A minibinder against the bacterial deamidase CheD

The target is CheD, a probable bacterial chemoreceptor glutamine deamidase.

Target sequence: MKSTSSRKTGTSSSSATPRKNRIDETPRHFLLPGTIFVHPEEHLVTTVLGSCVAVCLWDRATGIGGINHYMLPLWNGEGLPTPRYGNIAIDLLIRRMTEFGCQPKGLVAKVFGGANLLPGTGMYAIGDRNTRLARRVLDGLDIPIVSEETGGSNGRRIIFNTASGVVYLRKDTTKD

Starting design: MTDEDLERIIKKASEIFEKAKEAGLDPEKVAEALSEILAYAFPAKPESDGGDPNFNPDNPGSFSEV

Predicted starting complex, target first:
């Protein structure tokens, strides 16, 4: 559809009213491992989690959400401090959200992933380590975790609505 | 990638972890490396860069709201 709104091509009368975020027009984003996403406008953000953890932060006052997807727990000072590490990813996510006017004390969190995909790793299980890091960092910042689906041996797909704060979860349950 | 392919890769990665440990490599470093590799191999690629185009929040299908 062409409309006089600035969205496509110019001069259609059907878009004189402001458009609501419709499902077919809500922007979608696929979040890759080691990256973060924050945007002032509503997005449906998809990510797939094995041993990685996603932290979804949401601020009701602004209606702004953000999400990361980190792969390893604590950056220990070796190499570049990128969002592939949990402590870096959570700090960066909060900083990006405050740049859009969110206040850290107004944030709530949802935490997903952290499966243990490699049998026999024992104390070296990365999924458990990633999960524990999220809990420790968020607790230390007084950011409440209001939903958590972590651990186990199966991957997860999540879709985060950044405006509503709702997460849609599907677990891969082919293993018993 | 199929679920069977992914399971085969995971089984091979577990075998590599055990052999690397037997060879005296640092098991923490080996587990980190294998987990990073799996993170890139494990996520299902989208049909496009724009997430899941078939997902509808009004009819979420097999997704649970959490």
């Amino acid at each position: 559809m062409k409309s006089t709104s600035s969205r496509k091509t110019g001069t259609s009368s059907s878009s004189a009213t402001p458009r609501k975020n419709r499902i077919d027009e809500t922007p979608r984003h696929f979040l890759l491992p080691g990256t973060i996403f924050v945007h002032p406008e509503e997005h449906l953000v998809t990510t797939v989690l094995g041993s990685c953890v996603a932290v979804c932060l949401w601020d009701r006052a602004t209606g702004i959400g953000g999400i990361n997807h980190y792969m390893l727990p604590l950056w220990n000072g070796e190499g570049l401090p990128t969002p592939r590490y949990g402590n870096i990813a959570i700090d960066l996510l909060i900083r990006r959200m405050t740049e859009f006017g969110c206040q850290p004390k107004g944030l709530v969190a949802k935490v997903f992933g952290g499966a243990n995909l490699l049998p026999g790793t024992g104390m070296y299980a990365i999924g458990d380590r990633n999960t524990r890091l999220a809990r420790r960092v968020l607790d230390g910042l007084d950011i409440p975790i209001v939903s958590e689906e972590t651990g186990g041996s199966n991957g997860r797909r999540i879709i985060f609505n950044t405006a509503s704060g709702v997460v849609y979860l599907r677990k891969d349950t082919t293993k018993d | 990638m199929t679920d069977e392919d992914l399971e085969r890769i995971i089984k091979k990665a577990s075998e590599i972890f055990e052999k690397a440990k037997e060879a005296g490599l640092d098991p923490e470093k080996v587990a980190e490396a294998l987990s990073e590799i799996l993170a890139y191999a494990f996520p299902a690629k989208p049909e496009s860069d724009g997430g899941d185009p078939n997902f509808n929040p009004d009819n979420p299908g097999s997704f649970s709201e959490v």

The 66-residue starting design lays its second helix across the target, from Tyr124 and Ile126 past Met71 to Val48 and Phe30, while its first helix makes lighter contact. A loop then brings the binder's Phe55 and Phe63 against the target's Ile159 and Tyr168, and a short terminal strand pairs with the target's backbone at Val167 and Leu169.

All structures and outcomes here are computed predictions, not laboratory measurements. Each trial mutates the binder and compares it with the reference, the best design so far.

1. F17L/F42L shrinks two aromatic side chains. Phe17, in the first helix, touches the target's Thr121; Phe42, in the second, lies against the target's Val48, Leu49, Gly50, Leu117 and Gly155. The predicted interaction suffers greatly, and both mutations are dropped. The variant cannot be placed on the target with confidence. Losing the well-surrounded ring at 42 is a plausible cause, but the two changes are not tested separately.

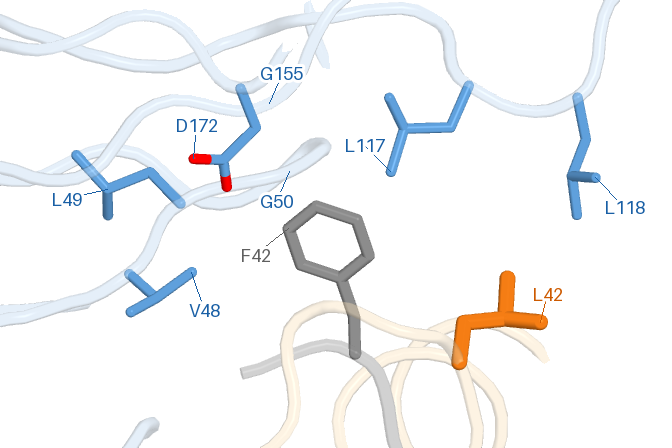
F42L beside the target's Val48, Leu49, Gly50, Leu117 and Gly155, with the old side chain gray, the new one orange and target residues blue. Here and below, any dashes link polar atoms that lie close in one sampled model; some don't hold up in repeat predictions, and the text doesn't count them.

2. E65R reverses the charge of a strand residue that rests against the target's Val166 and Tyr168. Predicted binding holds steady, and the reference stands. Arginine keeps the same partners, suggesting that the contact depends little on charge.

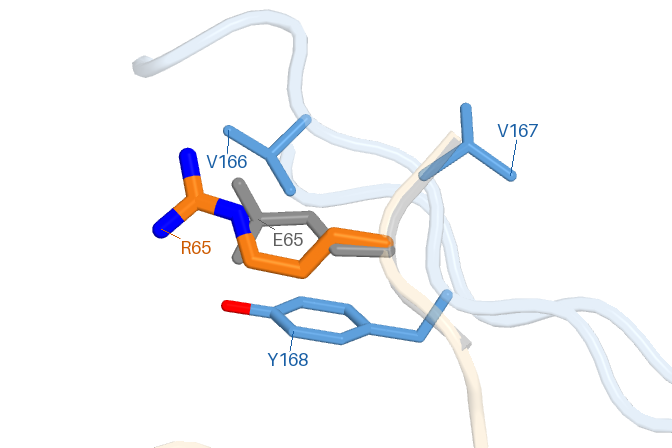
E65R with the target's Val166, Val167 and Tyr168.

3. S64Q lengthens the neighboring strand residue, whose backbone hydrogen-bonds to that of the target's Leu169. The mutation rates as neutral for predicted binding and is not kept. The bond persists, as expected of a main-chain interaction. Elsewhere, the binder's Asp58 gains a salt bridge to the target's Arg22, while the binder's Pro57 loses contact with the target's Ile23.

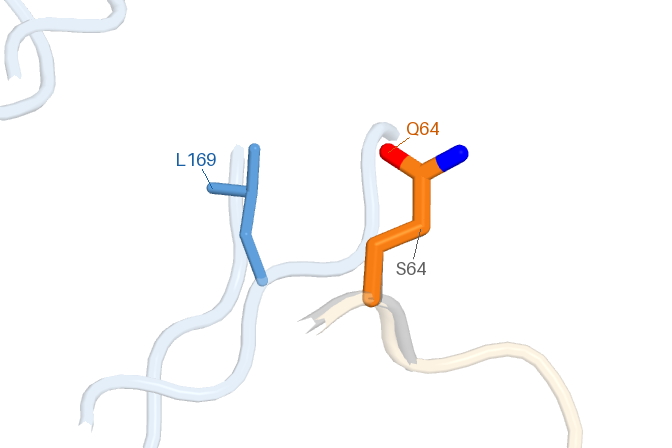
S64Q next to the target's Leu169.

4. I10M replaces a first-helix isoleucine that only grazes the target's Leu117, Leu118 and Pro119. As far as predicted binding goes, it is detrimental, and Ile10 stays. Methionine makes firmer contact with the target's Leu117, so the contacts do not explain the decline. Isoleucine may fit better within the binder itself.

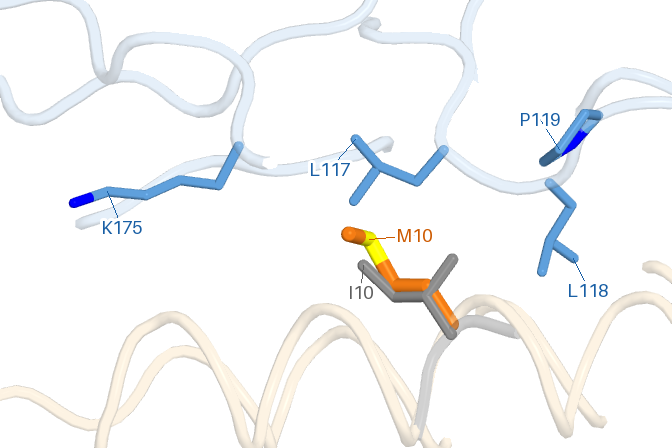
I10M near the target's Leu117, Leu118 and Pro119.

5. P43V exchanges a second-helix proline that touches the target's Val48. The direction of predicted binding is upward, and this variant becomes the reference. Valine lies against the target's Phe30 and Pro33 instead. The binder's Leu38 gains contact with the target's Leu117, while its Glu28 loses packing against the target's Arg129. Valine probably suits this nonpolar patch, and it restores a backbone amide hydrogen that may steady the helix.

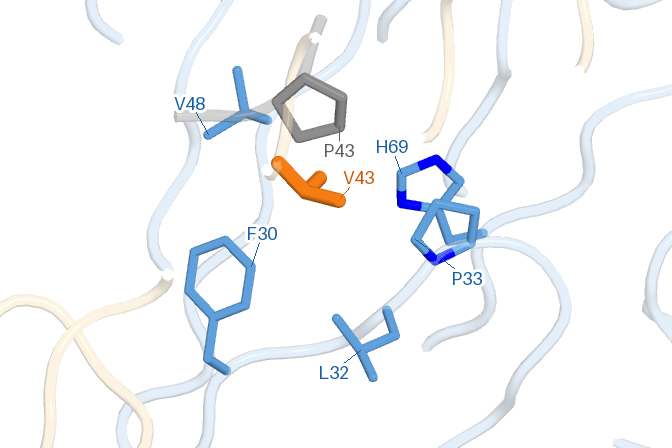
P43V among the target's Phe30, Leu32, Pro33 and Val48.

6. L38F enlarges a second-helix leucine that meets the target's Leu117 and Leu118. The modelled interaction suffers greatly, so Leu38 is retained. Phenylalanine keeps only the contact with Leu118. Both side chains are hydrophobic, so shape is the likely problem: a broad, rigid ring may not fit where leucine does.

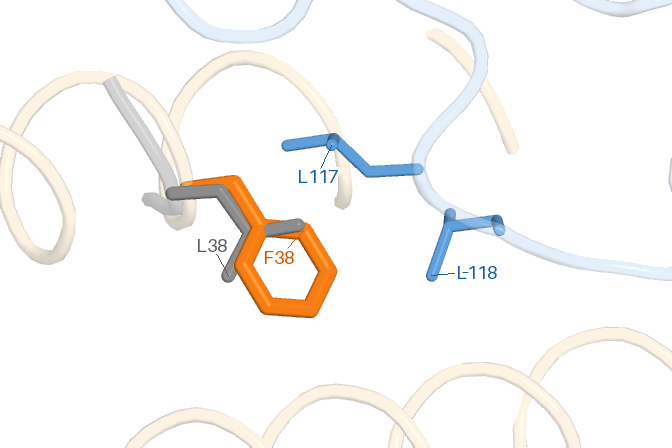
L38F against the target's Leu117 and Leu118.

7. F17Y/D58K adds a hydroxyl to Phe17, which touches the target's Thr121, and reverses the charge of loop residue Asp58, which has no lasting target partner. Predicted binding is level with the reference, and neither mutation is adopted. Tyrosine still meets Thr121 and lysine finds no steady partner, consistent with an essentially unchanged interface.

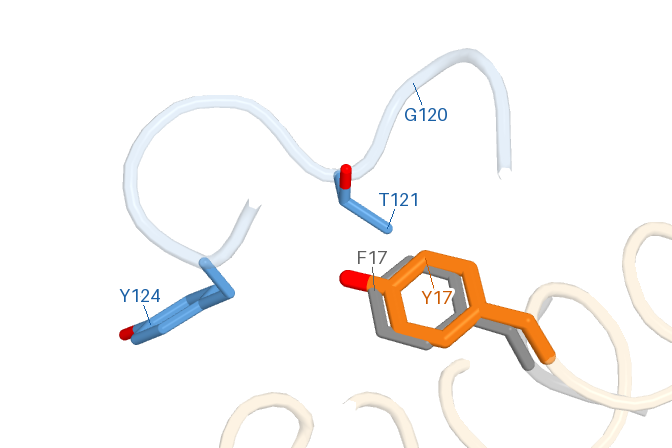
F17Y near the target's Gly120, Thr121 and Tyr124.

8. E7D/Y40F shortens first-helix Glu7, here touching the target's Thr174, and removes the hydroxyl from second-helix Tyr40, which lies against the target's Pro33 and Met71. The pair counts as neutral for predicted binding and is set aside. Aspartate only brushes the target's C-terminal end, while phenylalanine keeps both of tyrosine's partners. The ring seems to be what makes that contact.

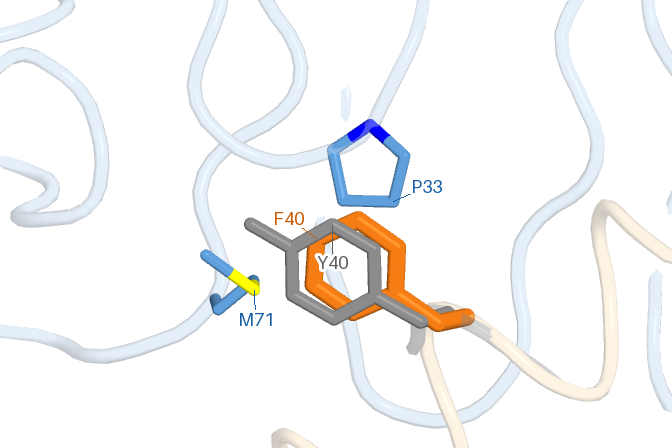
Y40F with the target's Pro33 and Met71.

9. G51F gives a side chain to a loop glycine that skims the target's Arg28, His29, Phe30 and Thr46. For predicted binding the mutation is neutral, and the reference is unchanged. The ring settles against the target's Arg28, His29 and Phe30, yet the added contact brings no evident gain. Losing glycine's backbone freedom may offset it.

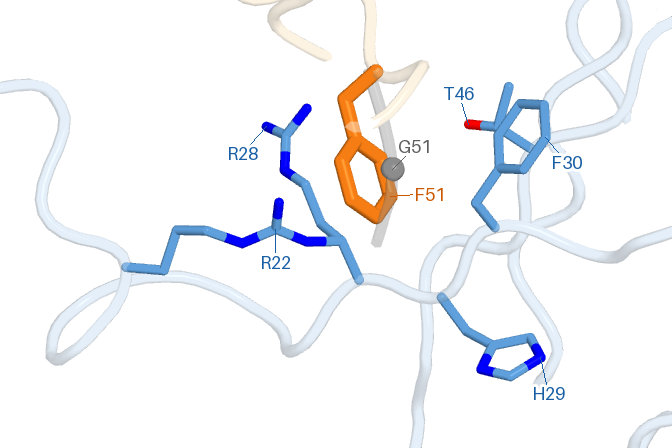
G51F beside the target's Arg28, His29, Phe30 and Thr46.

10. G51Q/P57F puts a polar side chain at the same glycine and replaces a loop proline that now only lightly touches the target's Leu44 and Tyr168. Predicted binding moves in neither direction, and the pair is not kept. Glutamine makes only glancing contact, while phenylalanine engages the target's Ile23, Leu44 and Tyr168. The binder's Pro60 loses its contact with Tyr168, so the loop may simply be trading one contact for another.

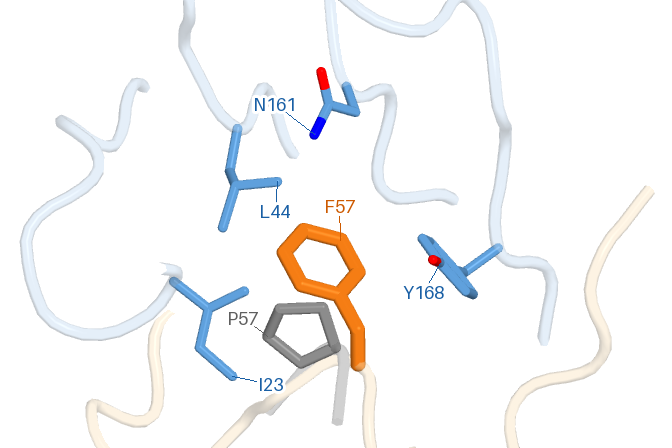
P57F among the target's Ile23, Leu44 and Tyr168.

11. P46A replaces the remaining proline late in the second helix, which has no steady target contact in the current reference. The predicted interaction benefits, and the variant, carrying P43V as well, becomes the reference. Alanine nestles against the target's Phe30 and Val48. The binder's Val43 gains contact with the target's Leu32, and its Asp52 forms a salt bridge with the target's Arg170. Contacts from the binder's Ala39 to the target's Met71, and from its Phe42 to the target's Val48, are lost. A small, helix-favoring residue probably lets this segment reseat more comfortably.

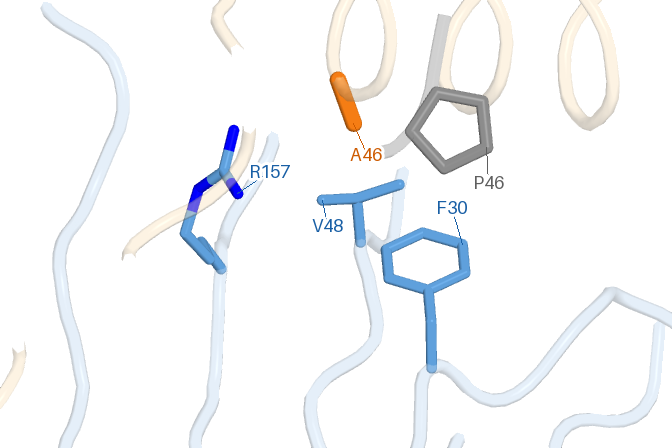
P46A with the target's Phe30, Val48 and Arg157, the old binder laid onto the new pose.

12. E36M removes the charge from a second-helix glutamate that touches the target's Met71 and Leu72 and forms a salt bridge with its Arg84. Computed binding holds steady, and Glu36 remains. Methionine keeps both nonpolar partners but gives up the bridge. Either the charge pair contributes little or the more hydrophobic side chain makes up for it.

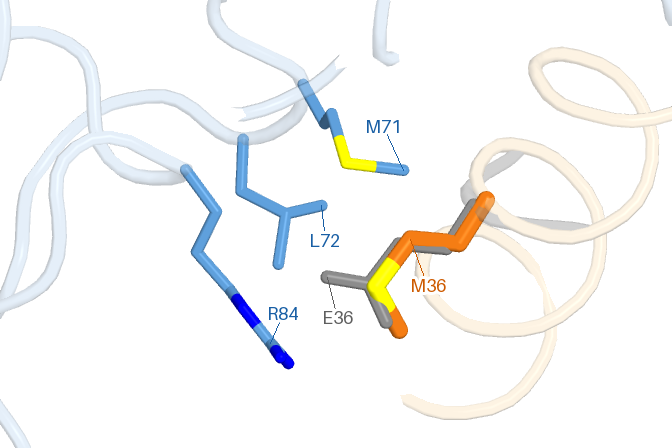
E36M near the target's Met71, Leu72 and Arg84.

13. G51F/P53K changes two loop residues: Gly51, now just brushing the target's Arg157, and Pro53, which grazes the target's Arg28. The pair is a winner for predicted binding, and both mutations enter the reference. Phe51 rests against the target's Phe30, while Lys53 still only skims Arg28. G51F alone was neutral in trial 9, but that preceded P46A. The gain could come from the aromatic contact in a reseated loop, from freeing the backbone at 53, or from both.

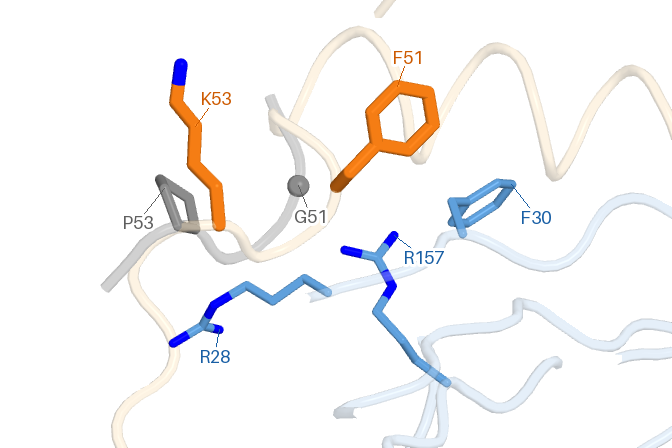
G51F/P53K with the target's Arg28, Phe30 and Arg157.

14. E18K/E65I alters first-helix Glu18, which just reaches the target's Pro119 and Gly120, and strand residue Glu65, which lies against the target's Val166 and Tyr168. In terms of predicted binding the pair is neutral, and it is left behind. Lysine has no steady partner and isoleucine retains only Tyr168, while the binder's Pro57 gains contact with the target's Leu44. Together with trial 2, this suggests that position 65 is permissive.

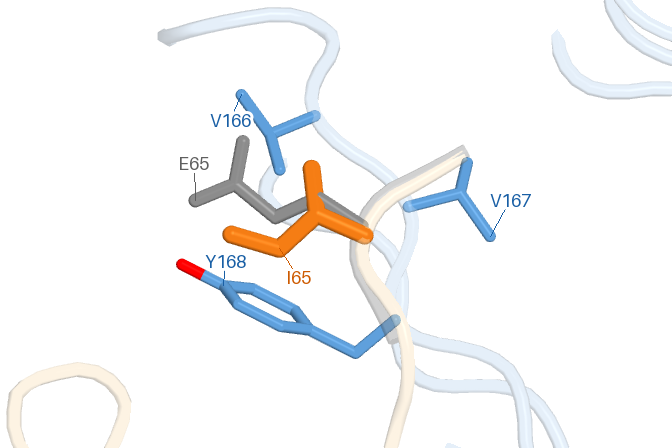
E65I beside the target's Val166, Val167 and Tyr168.

15. D58E lengthens a loop aspartate that now makes glancing contact with the target's Lys20. There is no clear shift in predicted binding, and Asp58 stays. Glutamate brushes the target's Ile23 instead. As in trial 7, this position appears too peripheral to matter much.

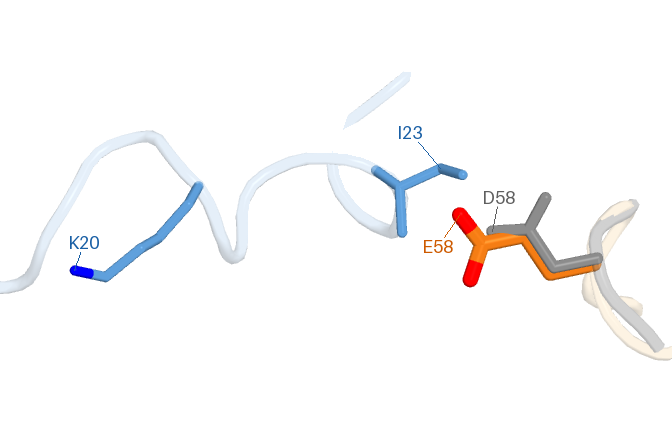
D58E near the target's Lys20 and Ile23.

16. E28V replaces a glutamate early in the second helix that touches the target's Tyr124 and forms a salt bridge with its Arg129. The predicted interaction is essentially unaffected, and the reference stands. Valine keeps Tyr124 but loses the bridge, which may be dispensable because the binder's Glu32 also pairs with Arg129.

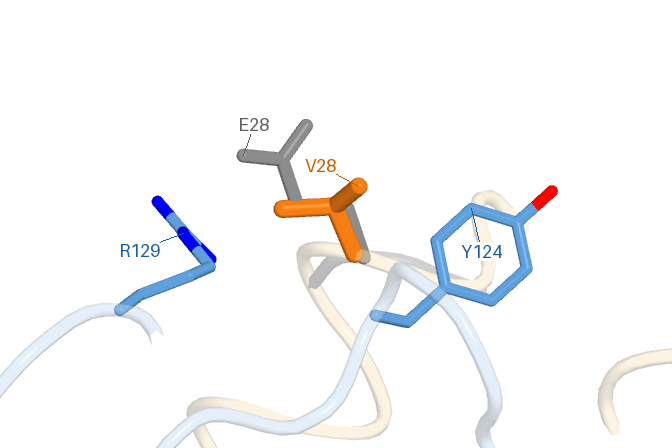
E28V with the target's Tyr124 and Arg129.

17. S64M places a hydrophobic side chain on the strand residue that pairs with the backbone of the target's Leu169. Modelled binding stays level, and Ser64 is retained. The hydrogen bond survives, as it does with glutamine, implying that this position works through its main chain.

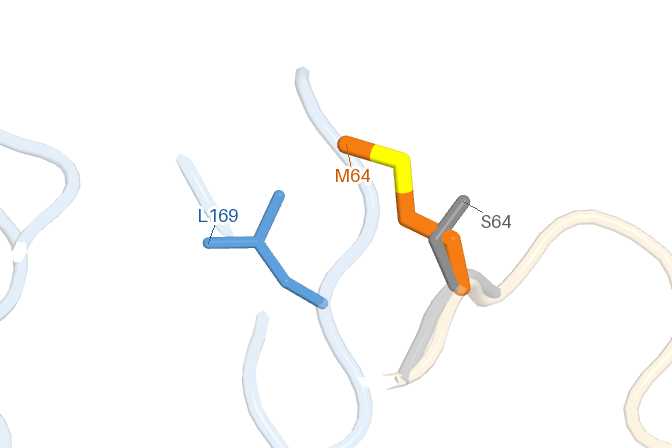
S64M next to the target's Leu169.

The best design is that of trial 13, carrying P43V/P46A/G51F/P53K. It is predicted to bind far better than the starting design, with a confidently modelled interface.

Final design: MTDEDLERIIKKASEIFEKAKEAGLDPEKVAEALSEILAYAFVAKAESDGFDKNFNPDNPGSFSEV

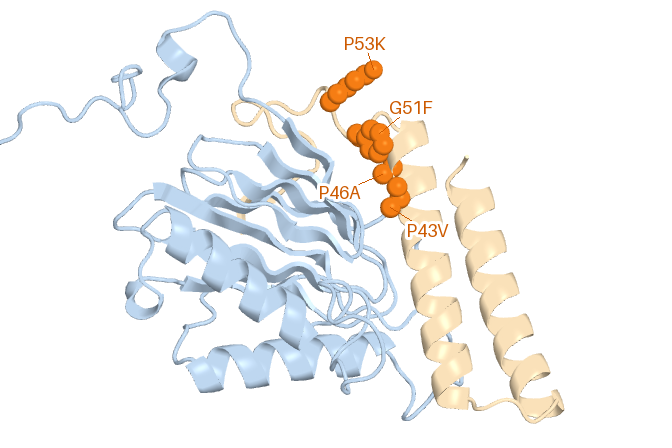
The final complex, with the target pale blue, the binder pale orange and the side chains that differ from the start as orange spheres.

The predictions favor a binder whose second helix fits CheD's nonpolar surface closely. Position 38 calls for leucine against the target's Leu117 and Leu118. Phe42 lies among the target's Val48, Gly50, Leu117 and Gly155 and is best kept, although its role is not isolated. Small nonpolar residues, valine at 43 and alanine at 46, suit the patch around the target's Phe30, and Phe51 joins them there, favored in combination with Lys53. Either tyrosine or phenylalanine serves at 40.

The binder's Phe55, Phe63 and Val66 hold their nonpolar contacts with the target's sheet from start to finish, but are untested. Beside them, position 64 supplies backbone pairing, and both 64 and 65 accept varied side chains. The salt bridges from the binder's Glu28 and Glu36 each appear expendable. The predictions argue against proline at 43 or 46, phenylalanine at 38, methionine at 10, and shrinking both Phe17 and Phe42 to leucine.